Student: The target is a putative zinc ribbon protein from Sinobacterium caligoides: MTVGADMDKKSKNKLRKKAAAAELRKNIEPMDKVNWSDSSKNSYAYESPVRNAYIDSAYRCTKCHQVAVFSAKAQKYTYEVKKSYICQYRTLCPECYYSLKNLVNMVNGFEELWAKENESTKHTAPYIIEWLDALQQFPKYGKKANQAIINMLNNHISKNS

The starting binder is a nanobody: QVQLVESGGGLVQAGGSLRLSCAASGSFSSIRVMGWYRQAPGKERELVAAISSGGNTGYADSVKGRFTISRDNAKNTVYLQMNSLKPEDTAVYYCNFRDSYRGSDGFIVEDYWGKGTPVTVSS

A model of the two together, with the target as the first chain:
Amino acid sequence: MTVGADMDKKSKNKLRKKAAAAELRKNIEPMDKVNWSDSSKNSYAYESPVRNAYIDSAYRCTKCHQVAVFSAKAQKYTYEVKKSYICQYRTLCPECYYSLKNLVNMVNGFEELWAKENESTKHTAPYIIEWLDALQQFPKYGKKANQAIINMLNNHISKNS
Amino acid sequence: QVQLVESGGGLVQAGGSLRLSCAASGSFSSIRVMGWYRQAPGKERELVAAISSGGNTGYADSVKGRFTISRDNAKNTVYLQMNSLKPEDTAVYYCNFRDSYRGSDGFIVEDYWGKGTPVTVSS
């Protein structure tokens, strides 16, 4: 017996309803609040009798301004496994978050180079403008850069000093 | 493997102008800084000008106000406009492309250098 092309209308409607129900379950995850962090257990959300599920949450990325989704599954992992505080909001989409991590790694690398350089090469080192460039990107991610370092680097750049 | 092609050097009289260009081709992850260095006979190679991908620039004091660096990111090309040239600007000029990134073994800086283009400024 083969299944497929000759399915009747009643059978097709059943498959459609099953697919719709499965799709809805992808957007919802039950809260197991006993797994929350201690700080989350002190929140009003812990005591709420009606907040018992994570539901996909849309937000706008601070950096790229695109709409992103904090999925119900990602929320469950974040608050119950990673133990993040339940009122902590996402501000960056995953792509921009990874870009920020790379930016931080770059800044750390420039600090390592600065520590190794002798005084004569520090004044003319080309990484200084690259370092300043990286620090100037932080506000686009909603983050603060170290202003003392920015001021120091500007004093070394001939165009701005 | 990165290849750098420099052009625009030569002989010029004092007060004259030259425009150097350097284009990068080949396989590279990212070019974060492009720049020009120069080396006169008997002297150490010195930075002349550099420009970041974000447009920040730096100049040696001896060329500030006379030289202008620019880049075309689409062509991976850096330019140096040299005006009001002086005999002390005589040197071999080298372009530099710098690619910095965090690799599996730590922070990596890869410098690429051109072969140099001679500039002679006669009085």

Where do they meet?

Tutor: On a mostly helical patch. The binder's CDR1 loop lies against target Glu130, CDR2 against target Ile129 and Asp133, and CDR3 along the target helix carrying Met106, Phe110 and Leu113. Numbering is sequential along each chain and follows no antibody scheme. Every structure and binding verdict here comes from computation, not experiment.

Student: Binder Ala50, in CDR2, grazes target Pro126 and Ile129. If A50V were made, would binding suffer?

Tutor: Yes, it is predicted to suffer. The mutant cannot be placed reliably, so I can only infer that branched valine needs more room than is available.

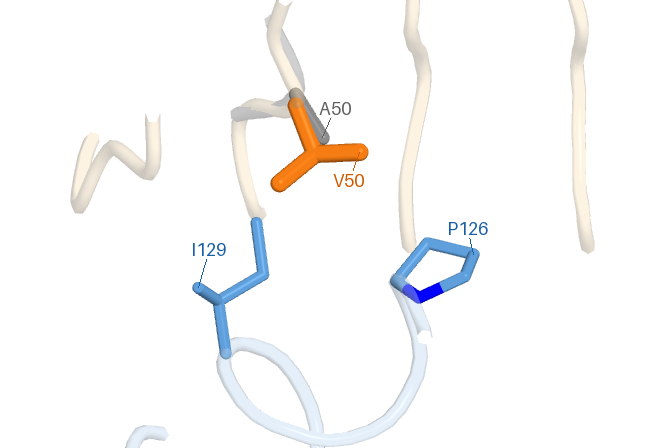
A50V is overlaid on the earlier pose near target Pro126 and Ile129, with the old side chain gray, the new one orange and target residues blue. These views use one predicted model apiece and draw its polar contacts as dashes; the text counts only contacts that most of the models share.

Student: Binder Val33, in CDR1, rests against target Ile129 and Glu130. Would you tag V33H better, worse or a tie?

Tutor: Far worse in the prediction, with no trustworthy bound arrangement. The histidine ring may be too large to fit against the helix.

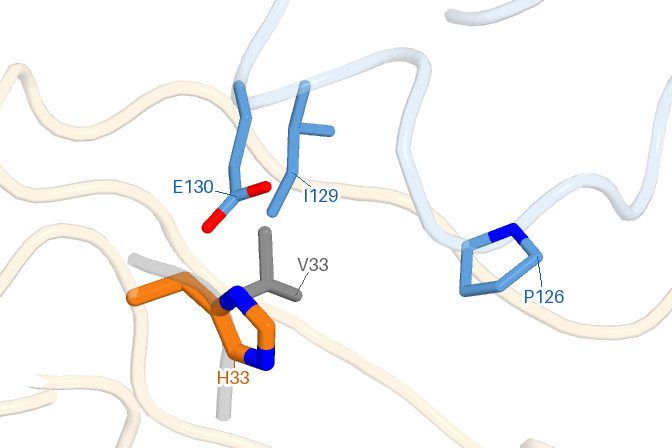
V33H is shown with target Pro126, Ile129 and Glu130.

Student: Binder Gly106, in CDR3, has no lasting target contact. How does G106S affect the favorability of binding?

Tutor: Predicted favorability goes up, so this mutant becomes the template, the design that further mutations build on. Serine has no lasting contact either, so contacts don't explain the gain. It might restrain the loop, being less flexible than glycine.

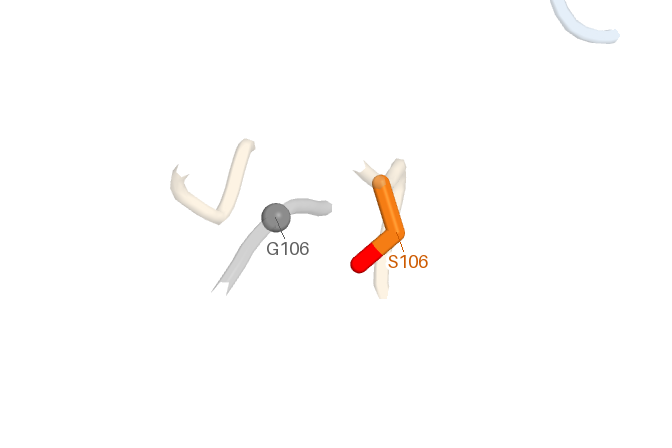
G106S is shown with the old binder overlaid on the new pose and no target residue near enough to draw.

Student: Binder Arg32, in CDR1, lies against target Glu130 and forms a salt bridge with it. Would R32K hurt binding?

Tutor: Yes, modelled binding suffers. Lysine still touches that glutamate but loses the bridge, and binder Val33 comes off target Pro126. Positive charge alone seems insufficient without arginine's reach and shape.

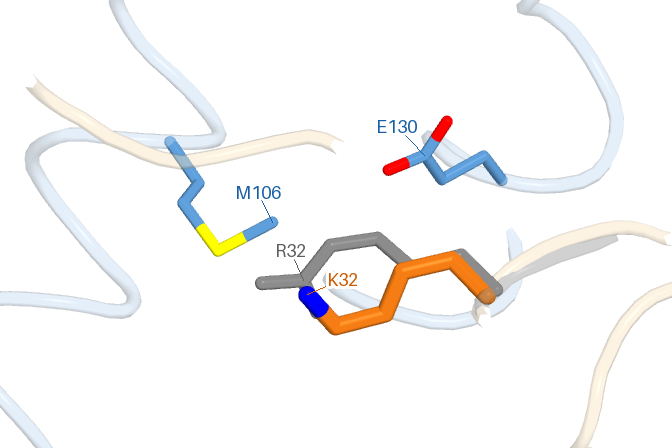
R32K is shown with target Met106 and Glu130.

Student: Binder Ile51, in CDR2, only brushes target Ile129. Is I51E better, worse or a tie?

Tutor: Worse, as computed. Glutamate brushes the same residue, while binder Val33 again loses target Pro126. Isoleucine here usually faces a nanobody's core, so a charge may unsettle the loop's support.

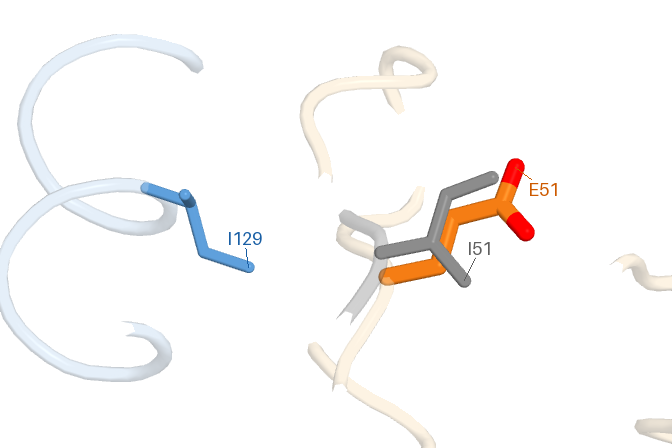
I51E is shown with target Ile129.

Student: In this template, binder Ala50 sits against target Pro126. What does A50G do to the favorability of binding?

Tutor: It is predicted to drop sharply, and no dependable pose emerges. Since valine also fares poorly, alanine's methyl group may be just the size for this spot.

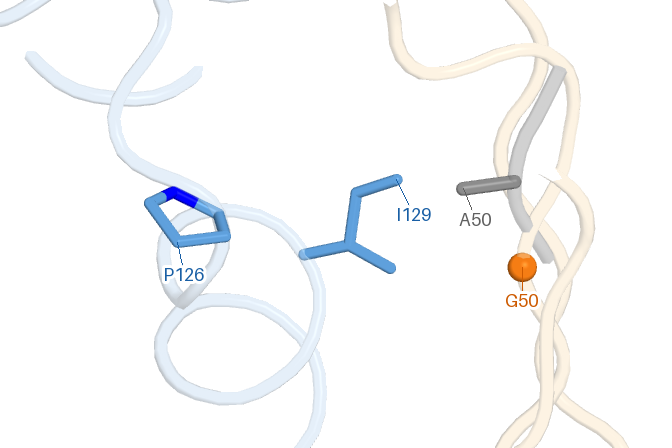
A50G is shown with target Pro126 and Ile129.

Student: In CDR2, binder Gly54 hydrogen-bonds through its backbone to target Asp133, and binder Gly58 skims target Ala125, Ile129 and Ser161. In CDR3, binder Phe107 covers target Met106, Gly109, Phe110 and Leu113. Would binding suffer with G54F, G58D and F107Y together?

Tutor: Yes, the predicted loss is large, and the placement is uncertain. Bulk in a tight turn, a new charge or a hydroxyl on a nonpolar patch could each contribute.

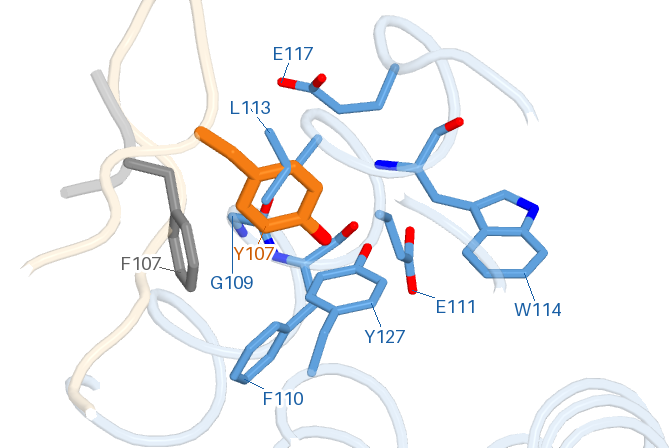
F107Y is overlaid on the earlier pose near target Gly109, Phe110, Leu113 and their neighbors.

Student: Binder Ile51 grazes target Ile129. Its neighbor Ser52 touches target Ile129 and Asp133, hydrogen-bonding to the latter. How would you tag I51G with S52Y?

Tutor: Far worse by prediction, with no convincing complex. Tyrosine may crowd the helix, or glycine may loosen the loop; this mutant cannot separate the two.

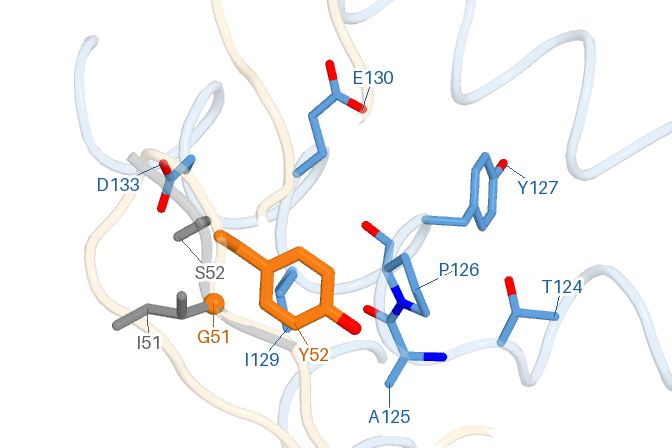
S52Y and I51G are overlaid on the earlier pose near target residues including Pro126, Ile129 and Asp133.

Student: Binder Asn56, in CDR2, contacts target Ile129 and Leu132 and hydrogen-bonds to target Asp133 and Gln136. Binder Arg102, in CDR3, bonds to the target's Asn105 backbone, touches its Gly109 and forms a salt bridge with its Glu112. How do N56H and R102E affect favorability?

Tutor: Computed favorability falls steeply, leaving no reliable pose. Glutamate could repel target Glu112, and histidine could disrupt the hydrogen bonds, but neither effect is isolated.

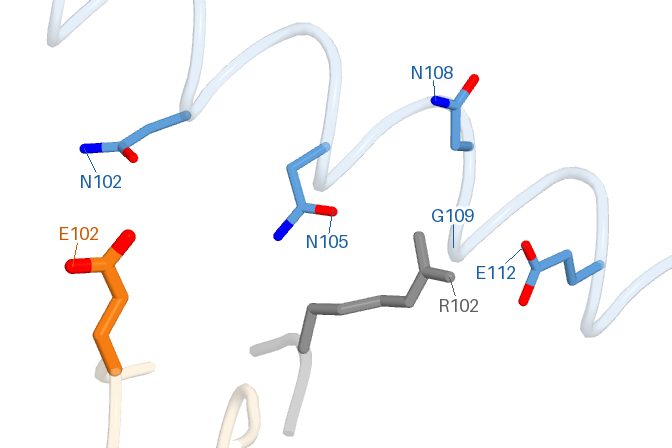
R102E is overlaid on the earlier pose near target residues including Asn105, Gly109 and Glu112.

Student: Binder Val33 rests on target Pro126, Ile129 and Glu130, while binder Gly58 hardly reaches target Ala125, Ile129 and Ser161. If V33S and G58M were made, would binding suffer?

Tutor: No, it is predicted to improve, and both enter the template. Serine hydrogen-bonds to target Glu130, and methionine lies against target Thr124 and Ile129. Binder Arg98 gains a salt bridge to target Glu130 as binder Arg32 loses its own. Binder Ser100 now meets target Phe110, while binder Ser52 loses its packing against target Asp133. A polar partner for the glutamate and a filled gap may both help.

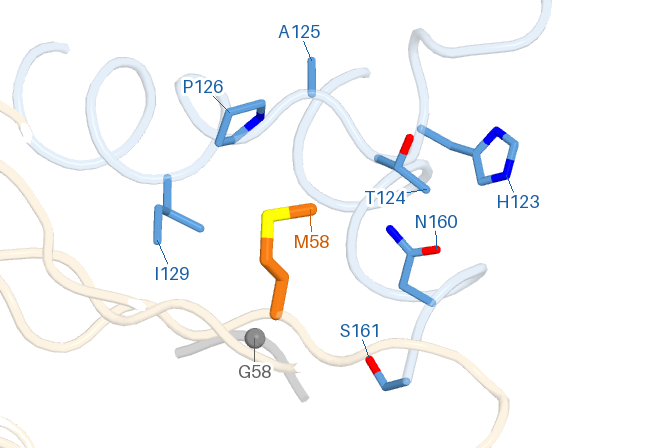
G58M is shown with target residues including Thr124, Ala125 and Ile129.

Student: There are faint contacts from binder Thr57 to target Ile129 and Ile157, binder Tyr59 to target Asn160 and Ser161, and binder Val109 to target Leu113. How would you tag T57N and Y59F in CDR2, plus V109T in CDR3?

Tutor: Better, as modelled, and all three join the template. Binder Phe59 makes a backbone-to-backbone hydrogen bond with target Ser158 and leans on target Lys159 and Asn160. Binder Asn57 and Thr109 make only faint contacts. Binder Leu47, Met58 and Asp61 pick up target Thr124, Ile157 and Ser158, respectively. Engaging the target's tail probably helps, though no single mutation can take the credit.

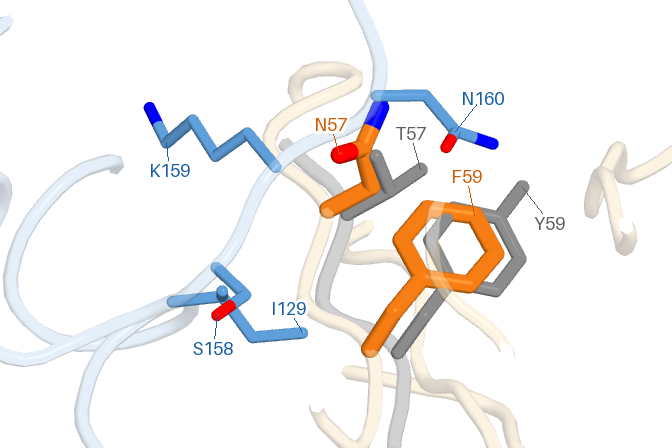
T57N and Y59F are shown with target Ile129, Ser158, Lys159 and Asn160.

Student: Binder Asn57 skims target Ile129 and Ile157 through Asn160. How does N57H affect favorability?

Tutor: It is predicted to be about the same, so the template keeps asparagine. Histidine settles against target Lys159, but binder Asn56 loses its hydrogen bond to that lysine, perhaps an even trade.

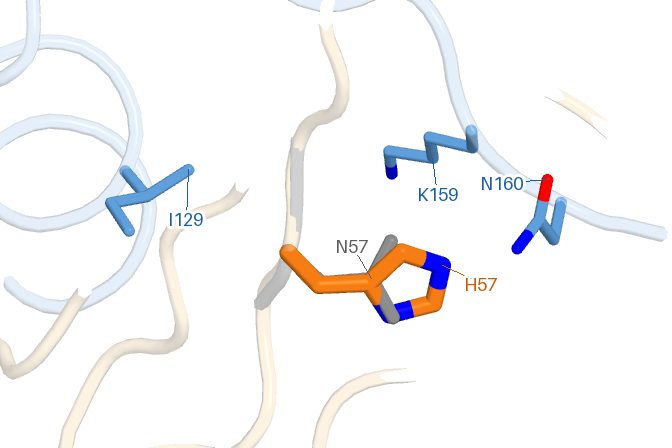
N57H is shown with target Ile129, Lys159 and Asn160.

Student: Binder Ile51 brushes target Ile129, binder Phe59 holds target Ser158 through Asn160, and binder Arg102 bonds to target Asn105 and Glu112. Would I51F, F59P and R102Y hurt binding?

Tutor: Yes, predicted binding suffers greatly, and no pose is dependable. Proline has no backbone NH to donate, tyrosine cannot form a salt bridge, and phenylalanine may crowd the core. Any of these could be responsible.

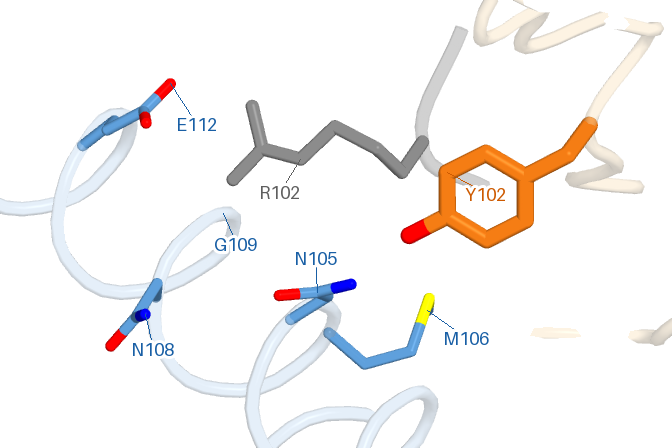
R102Y is overlaid on the earlier pose near target residues including Asn105, Gly109 and Glu112.

Student: Binder Ser33 touches target Ile129 and Glu130, hydrogen-bonding to the latter. Is S33T better, worse or a tie?

Tutor: Worse, by prediction. Threonine keeps those contacts, but binder Asn56 loses its bond to target Lys159, and binder Met58 leaves target Ile157. The extra methyl may nudge the binder away from the tail.

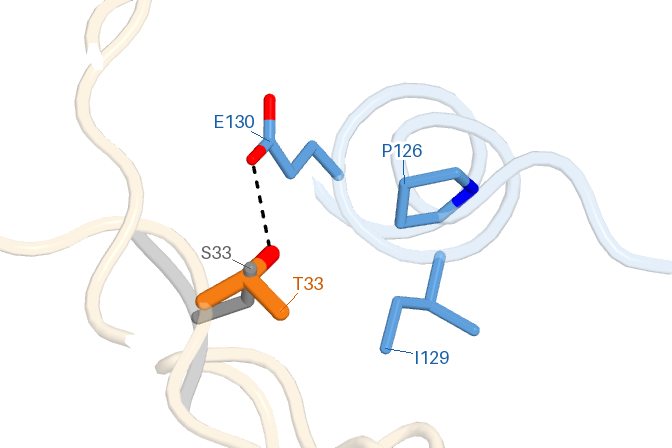
S33T is shown with target Pro126, Ile129 and Glu130.

Student: Binder Arg98, in CDR3, lies on target Pro126 and pairs with the charge of target Glu130. What does R98F do to favorability?

Tutor: Modelled favorability drops a long way. Phenylalanine contacts target Phe110, Pro126 and Tyr127, and binder Ser52 and Thr109 gain packing. Yet the salt bridge goes, along with binder Ser33's hydrogen bond to target Glu130, binder Ser53's backbone bond to target Asp133 and binder Leu47's contact with target Thr124. Added packing apparently cannot replace that polar network.

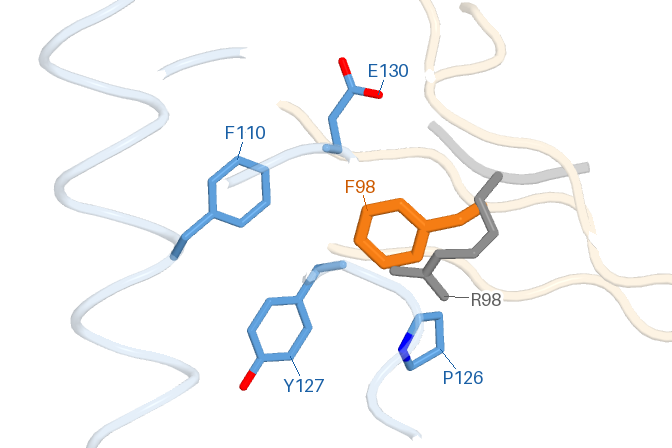
R98F is shown with target Phe110, Pro126, Tyr127 and Glu130.

Student: Binder Ser52 touches target Ile129 and hydrogen-bonds to target Asp133. If S52R were made, would binding suffer?

Tutor: Yes, it is expected to suffer badly, with no credible pose. Despite the nearby acids, arginine is probably too large, as tyrosine may be here too.

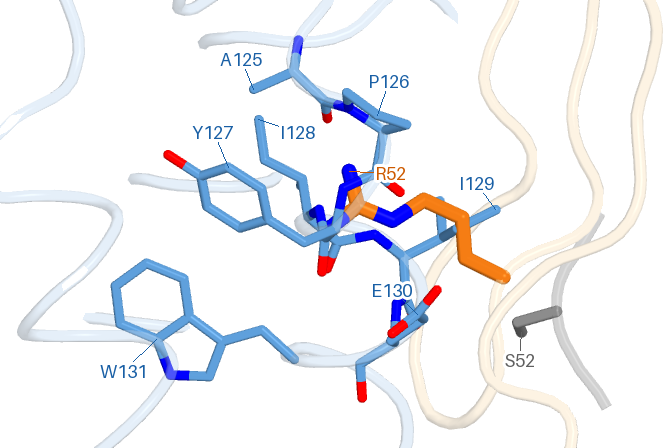
S52R is overlaid on the earlier pose near target residues including Pro126, Ile129 and Glu130.

Student: Which design comes out best overall?

Tutor: The template carrying V33S, T57N, G58M, Y59F, G106S and V109T. It is predicted to bind far better than the start, with a confidently modelled interface. Its sequence is: QVQLVESGGGLVQAGGSLRLSCAASGSFSSIRSMGWYRQAPGKERELVAAISSGGNNMFADSVKGRFTISRDNAKNTVYLQMNSLKPEDTAVYYCNFRDSYRGSDSFITEDYWGKGTPVTVSS

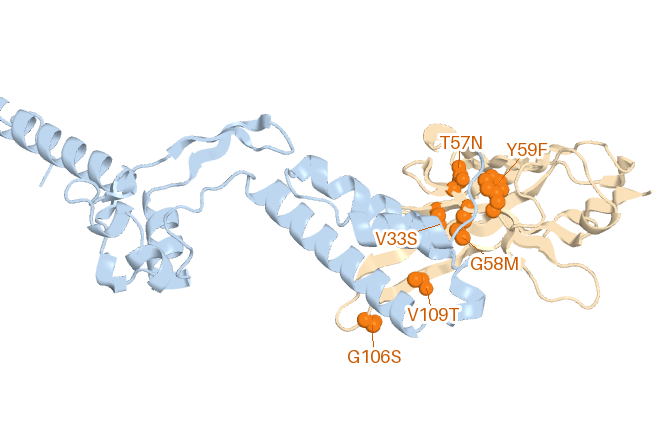
The final complex shows the target in pale blue and the binder in pale orange, with side chains that differ from the start as orange spheres.

Student: What does this target want from a binder?

Tutor: The predictions favor polar partners for its acids: binder Ser33, Arg98 and Ser100 around target Glu130, binder Ser52, Ser53, Gly54 and Asn56 around target Asp133, and binder Arg102 at target Glu112. Nonpolar contacts flank these, with binder Phe107 on target Phe110 and Leu113, and binder Met58 on target Ile129 and Ile157. Binder Phe59 extends the interface along the tail. Several of these choices are tested only in combination, and Ser53 and Ser100 not at all.

On the binder, the predictions also favor arginine at 32, alanine at 50, isoleucine at 51 and serine at 106. They argue against bulk at 33 or 52, a negative charge at 51, and trading Arg98's salt bridge for aromatic packing.